Engineer: The target is a FNIP repeat-containing protein from Megamimivirinae, possibly just one domain of it: MLDIICDDIIFYLLQFLEDKDKINLCDTSKRLSLFKKNFVFDEIYDYYDIINTSYGKFTKIKYYAHTINIPDGITHLIFRDRFNESVKNCIPKTVTHITFGKTFNQSLEGCLSDNIQYLKFDSHFNRPINGCIPKSVKYLEFGFFSINP

The starting design is a minibinder of 91 residues: QAELEDDRFIFHFTDDDVTVTILVGDDGVEVDTSSSSVSVSSSSDSDGDETVTARLIKYDSDGDPVTYEVTVTIPDDEDADTYDATKSVTQ

Backbone model:
């Protein structure tokens, strides 16, 4: 049945499927399994789970950063709790979501692109941020120290 | 990861025991908090800029107040590239 549907129609239909359903569809035949290289995956995937895959395009890639060395293509960037270095010129333009860890307390002047949508700070952060937060940021979170640890 | 609202600004502040979420959009300001001890105020200035402040007062082991505050100012100017936010702790 599916082997009479041309490839262009199949690719059009894929945009309406969740990622798991895209894979399930392609497991129904050998012909369809070859389409995996052209799939667009829209769920969030961890960078190290997908870096060596030979198939698909991933639109949302999560990366846990220990340093300022951040791979290209990351969209969801999470700094580890011990990270406390300046991020000026370090954040790829593909990043839309940033979570800073517990100890982060560096200036953000000139650090954030207008592609950032989500920005989370933890309790140590107390630097001036007036003029540093792009209007594209629709979610902003601050943490505070507890007084009763 | 939390989903972002297209037409709203979401401001979230947390303390060990208390969370406050401030939602600013076309329908005005909404506050969701785990505690009735949070006070929220909002105002517009003559330029149309909207300022929202959330304040929580706690008392340390000596009985002295510790004030936790978040203030956000959203400019009415659609050409503005940034907005202002202030986190403060006062003892």
């Amino acid at each position: 049945m599916l082997d009479i549907i041309c490839d262009d129609i199949i690719f059009y239909l894929l945009q309406f499927l969740e990622d798991k359903d895209k894979i399930n569809l392609c497991d129904t035949s050998k012909r369809l399994s070859l389409f995996k290289k052209n799939f667009v995956f829209d769920e969030i995937y961890d960078y190290y789970d997908i870096i060596n895959t030979s198939y698909g395009k991933f639109t949302k890639i999560k990366y846990y950063a220990h340093t300022i060395n951040i791979p290209d293509g990351i969209t969801h960037l999470i700094f580890r709790d011990r990270f406390n270095e300046s991020v000026k010129n370090c954040i790829p333009k593909t990043v839309t979501h940033i979570t800073f860890g517990k100890t982060f307390n560096q200036s953000l002047e000139g650090c954030l692109s207008d592609n950032i949508q989500y920005l989370k700070f933890d309790s140590h952060f107390n630097r001036p941020i007036n003029g540093c937060i792009p209007k594209s940021v629709k979610y902003l979170e601050f943490g505070f120290f507890s007084i009763n640890p | 990861q939390a989903e972002l609202e297209d037409d709203r600004f979401i401001f979230h502040f947390t303390d060990d025991d208390v969370t406050v979420t401030i939602l600013v959009g076309d329908d005005g300001v909404e506050v969701d908090t785990s505690s009735s001890s949070v006070s929220v105020s909002s105002s517009s200035d003559s330029d149309g800029d909207e300022t929202v402040t959330a304040r929580l007062i706690k008392y340390d082991s000596d009985g002295d107040p510790v004030t936790y505050e978040v203030t956000v100012t959203i400019p009415d100017d659609e050409d503005a590239d940034t907005y202002d936010a202030t986190k403060s702790v006062t003892q």

Where do they meet?

Analyst: Mostly along target residues 122 to 148; any residue numbered above 100 is the target's. The binder's first strand pairs with the target strand running from Y139 to F144. Binder residues 81 to 89 follow the neighbouring target loops, while binder strands 5 and 6 reach I147. All structures and effects on binding here are computed from a prediction of the interface, not measured.

Engineer: What does the replacement F13H do to the binder?

Analyst: F13, in the first strand, rests against the target's F142 and F144. The mutant is predicted to be harmful. H13 holds no steady contact, and two nearby backbone hydrogen bonds between the strands disappear. Histidine is probably too polar for this aromatic patch.

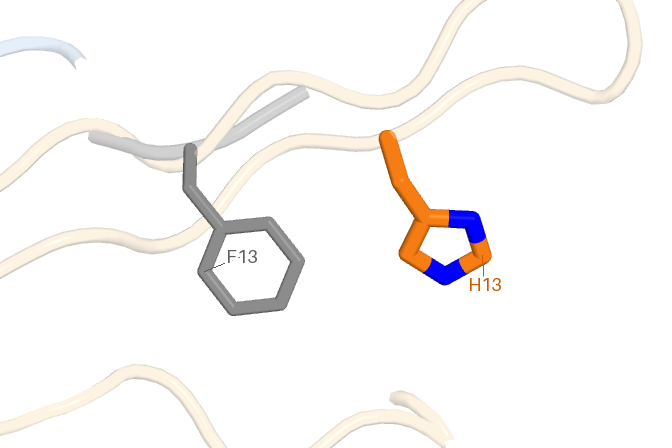
F13H, with the old side chain in gray and the new in orange; target residues are blue in close-ups, but none is near enough to appear here. These views use one predicted model apiece and draw its polar contacts as dashes; the text counts only contacts that most of the models share.

Engineer: What about Q1M, A80V and T82L together?

Analyst: All lie in loops. Q1 touches the target's I44 and H76, A80 grazes K135, and T82 sits against G131 and I133. This combination is predicted to be very harmful. No reliable bound arrangement emerges, so the contacts cannot show which replacement is responsible.

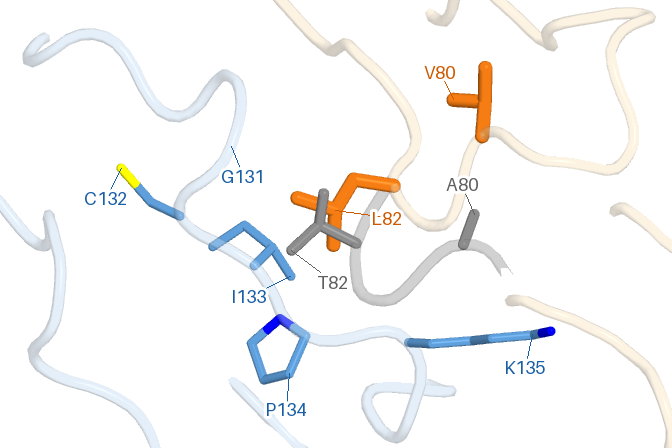
T82L and A80V beside target residues G131 to K135.

Engineer: And D7P, T14V and D15V?

Analyst: D7, in a loop, has no lasting contact. In the first strand, T14 makes backbone hydrogen bonds to F142 and F144, and D15 skims F144 and S146. The set is predicted to be helpful and becomes the best design so far. P7 stays out of contact and V14 loosens, but V15 settles onto F144, and binder D16 and D60 reach I147. Exchanging a charge for a hydrophobic group beside F144 may contribute, though no replacement is isolated.

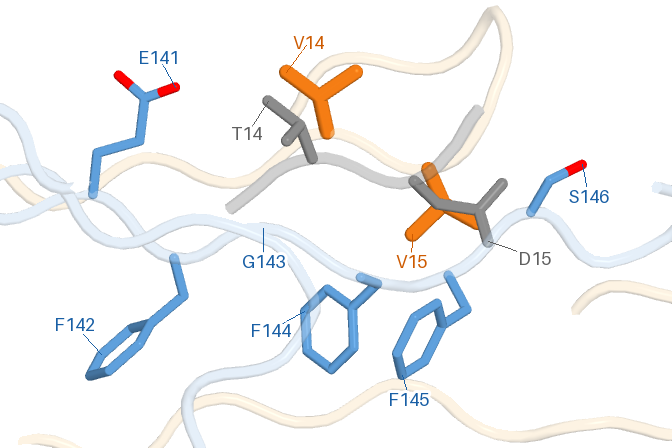
T14V and D15V along target residues E141 to S146.

Engineer: On that new background, how does T82Y fare?

Analyst: T82 lies against the target loop at G131 and I133. Tyrosine there is predicted to be very harmful. It adds C132 and P134 as neighbours, yet binder A85 leaves F142, and D16 and D60 leave I147. The large ring may shift the binder, trading established contacts for local ones.

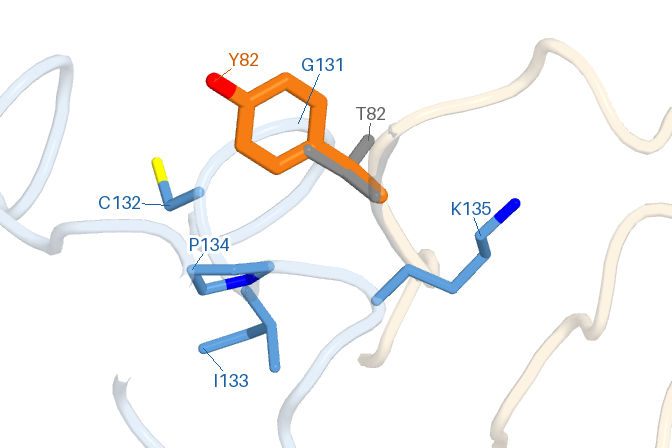
T82Y next to target residues G131 to K135.

Engineer: Suppose we combine F9Y, F11Y and S88R?

Analyst: In the first strand, F9 covers V137, K138 and L140, and F11 meets L140. S88, in strand 7, hardly reaches F144. The mutant is predicted to be harmless, with no real gain, so it is not kept. Y9 retains only K138, while the other two keep their partners. Tyrosine preserves the rings, which may explain the tolerance.

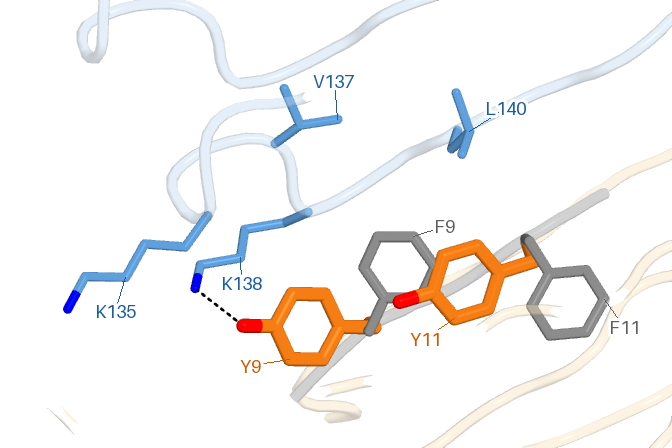
F9Y and F11Y near the target's V137, K138 and L140.

Engineer: What does reversing a charge with E78K do?

Analyst: E78, in a loop, hydrogen-bonds to K135 through its own backbone. The reversal is predicted to be harmless, and the best design so far stands. K78 makes the same bond, which presumably needs no particular side chain.

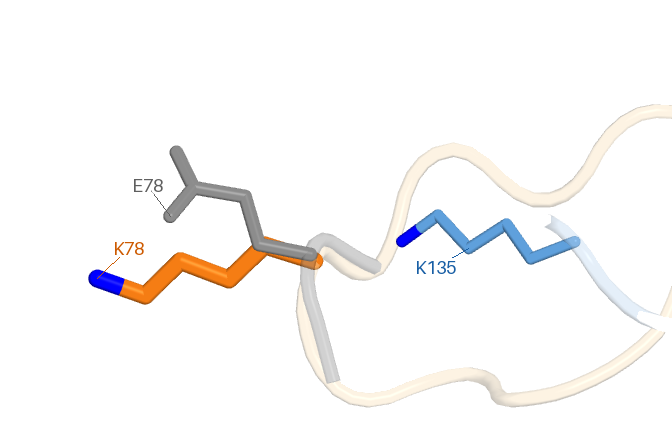
E78K beside the target's K135.

Engineer: What happens with A85Y?

Analyst: A85, in strand 7, nestles against I129 and F142. This one is predicted to be severely harmful. Y85 adds contact with F125 and a hydrogen bond to the R127 backbone, but binder D81 loses its backbone bond to K135, and D16 and D60 again release I147. The space probably suits something small.

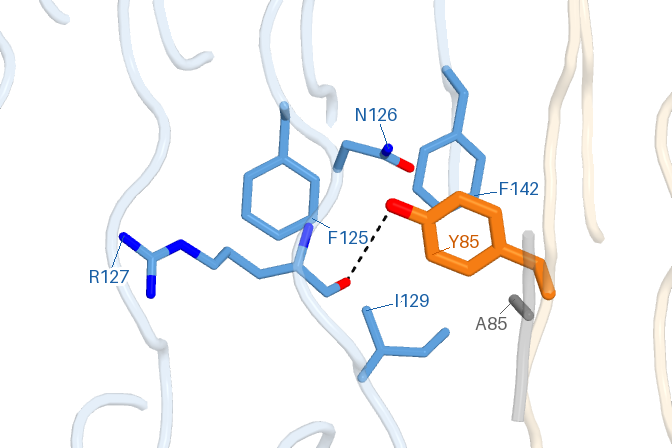
A85Y among the target's F125, R127, I129 and F142.

Engineer: How about I10V, F11Y and V66A?

Analyst: I10 leans on Y139 and forms backbone bonds with K138 and L140. F11 touches L140, and V66, in strand 6, touches I147. Together the replacements are predicted to be harmful. V10 loses Y139 and the K138 bond, while Y11 and A66 keep their partners. F11Y appeared in a tolerated mutant, so the two shortened side chains are likelier causes.

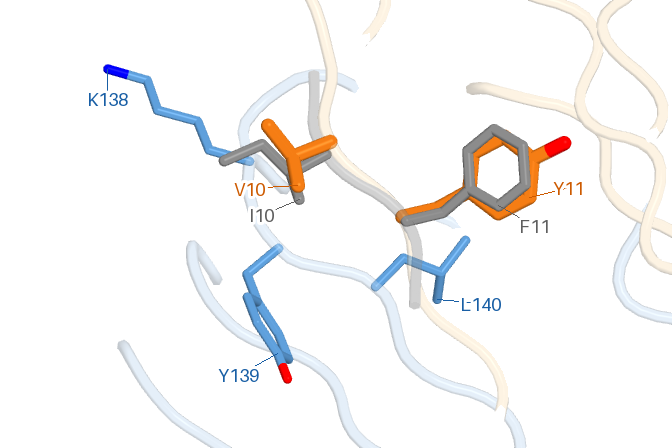
I10V and F11Y opposite the target's K138, Y139 and L140.

Engineer: And V70L with T82D and Y83L?

Analyst: V70, in strand 6, contacts F142 and F144, and T82 contacts G131 and I133. Y83, in the same loop as T82, lies on I133 and K135 and bonds to both backbones. The trio is predicted to be very harmful. L70 loses F144, D82 swaps its packing for a backbone bond to N130, and L83 touches I133 and L140 without the old hydrogen bonds. The loop seems to slip out of place, though blame cannot be divided.

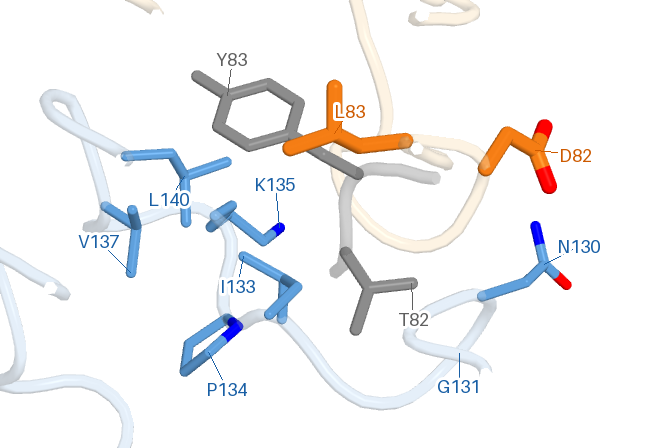
Y83L and T82D near the target's N130, I133, K135 and L140.

Engineer: What do I10F, D84N and K87D give?

Analyst: I10 supports the strand pairing beside Y139. In strand 7, D84 touches N130 and bonds to the G131 backbone. K87 lies across F142 and F144 and bonds to the backbones of S123, F125 and G143. The result is predicted to be highly harmful, with no dependable docking. K87D is a plausible cause, since a short acid cannot donate hydrogen bonds to backbone carbonyls, but the others may contribute.

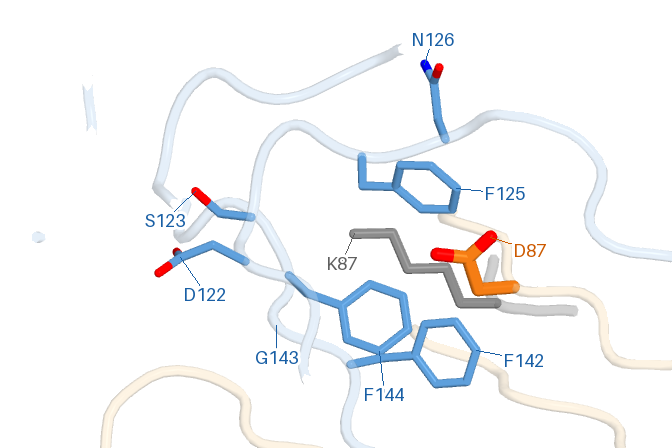
K87D near the target's S123, F125 and F142 to F144.

Engineer: Then what about K87R alone?

Analyst: K87 has those three backbone partners and two aromatic neighbours. Arginine is predicted to be harmful. It still lies on both rings but bonds only to F125. Positive charge alone seems insufficient: lysine's compact tip probably fits among the carbonyls better than arginine's broad, flat one.

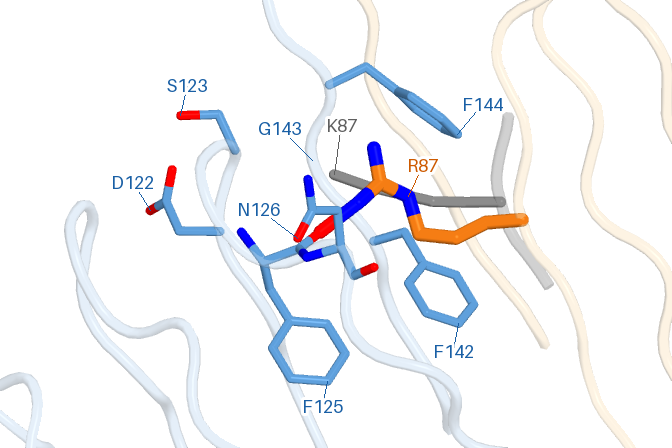
K87R with the target's S123, F125 and F142 to F144.

Engineer: What does Y83I do?

Analyst: Y83 rests on I133 and K135, with a hydrogen bond to each backbone. Isoleucine is predicted to be helpful, making this the best design so far. I83 gives up the K135 bond, keeps the I133 bond and both packing contacts, and adds V137. A branched hydrophobic side chain appears to fit well here. Leucine came with two other replacements, so it offers no clean comparison.

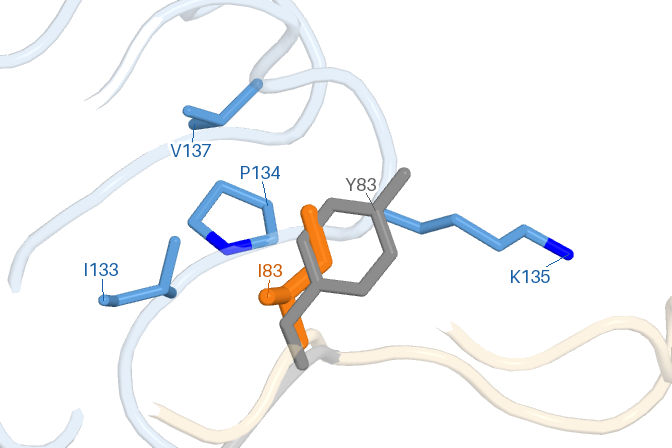
Y83I against the target's I133, K135 and V137.

Engineer: From there, what about F11L, D16G and K58E?

Analyst: F11 touches L140. D16, in a loop, hydrogen-bonds to S146 and the I147 backbone, and K58, in strand 5, rests on I147. This mutant is predicted to be helpful and takes over as the best design so far. L11 reaches F142 as well as L140. G16 hardly contacts the target, but E58 assumes both hydrogen bonds while still touching I147, and binder Y68 also bonds to that backbone. Relocating the acid and broadening the hydrophobic contact could both matter.

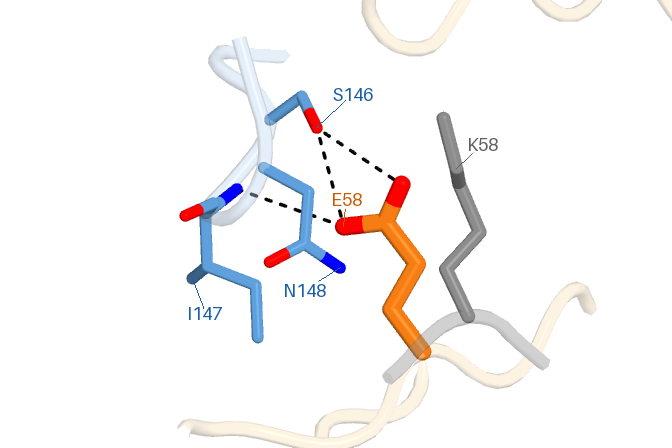
K58E beside the target's S146, I147 and N148.

Engineer: Does Y59H matter?

Analyst: Y59, in strand 5, only brushes I147 and N148. The replacement is predicted to be harmless and is not carried forward. H59 brushes just I147, and neighbouring E58 loses its contacts. That loss has no apparent cost, which cautions against crediting E58 alone for the previous gain.

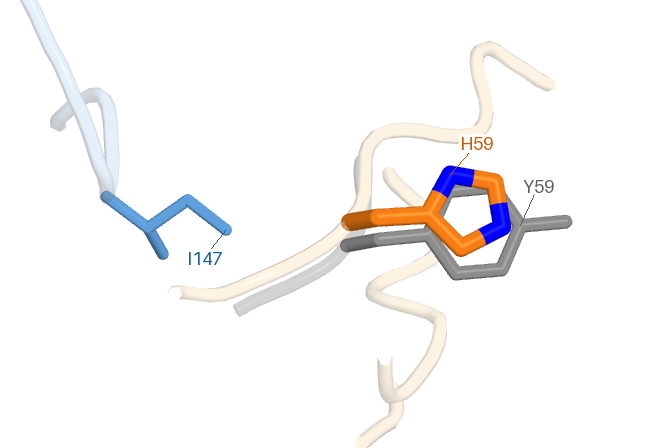
Y59H near the target's I147.

Engineer: How do F13L, V70A and E78D fare?

Analyst: F13 and V70 each touch both F142 and F144, and E78 bonds to K135 through its backbone. The combination is predicted to be harmless, leaving the best design so far in place. L13 keeps F144, A70 keeps F142, and D78 only grazes K135. Both rings stay covered, and leucine, unlike histidine, keeps position 13 nonpolar, which may be enough.

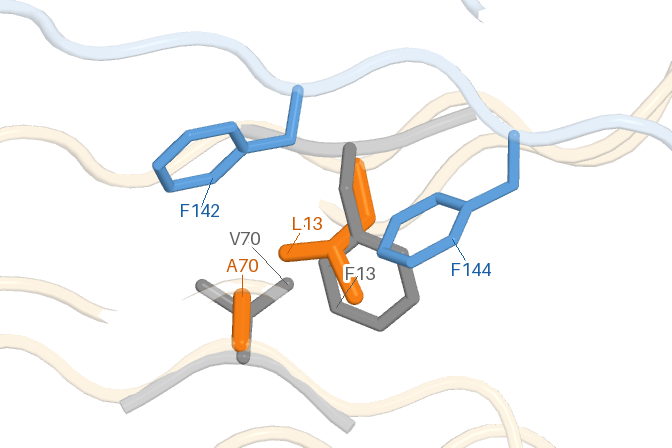
F13L and V70A facing the target's F142 and F144.

Engineer: And V66L?

Analyst: V66 sits against I147. Leucine is predicted to be harmless, offering no advance, and is not adopted. It keeps that contact, while binder Y59 and Y68 gain hydrogen bonds to N148 and F145. There seems to be room for either side chain.

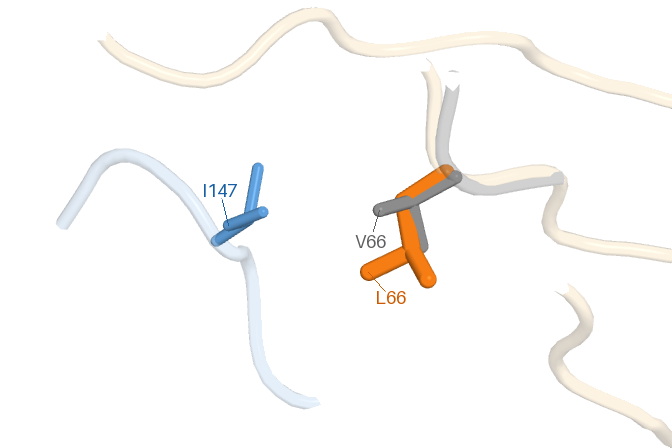
V66L against the target's I147.

Engineer: Which design is best overall?

Analyst: The one carrying D7P, F11L, T14V, D15V, D16G, K58E and Y83I. It is predicted to bind far better than the start, with a confidently modelled interface: QAELEDPRFILHFVVGDVTVTILVGDDGVEVDTSSSSVSVSSSSDSDGDETVTARLIEYDSDGDPVTYEVTVTIPDDEDADTIDATKSVTQ

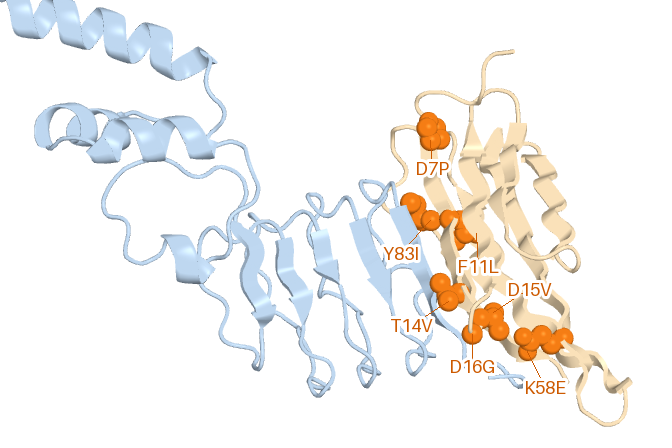
The final complex, with the target in pale blue, the binder in pale orange and side chains that differ from the start as orange spheres.

Engineer: So what does this target want from a binder?

Analyst: The predictions favor a strand paired with target residues 138 to 144 through binder positions 10, 12 and 14, with isoleucine at 10 against Y139. They favor hydrophobic cover for L140, F142 and F144 from binder positions 9, 11, 13, 15, 68, 70 and 89. Lysine suits 87, where it reaches three backbone groups, and isoleucine suits 83. Valine or leucine at 66 serves I147, and an acid at 58 is compatible there, though its own contribution is uncertain. Position 78 tolerates either charge.

They argue against histidine at 13, arginine at 87, and bulky rings in place of the small T82 and A85. Those rings add local contacts, yet the modelled interface as a whole suffers.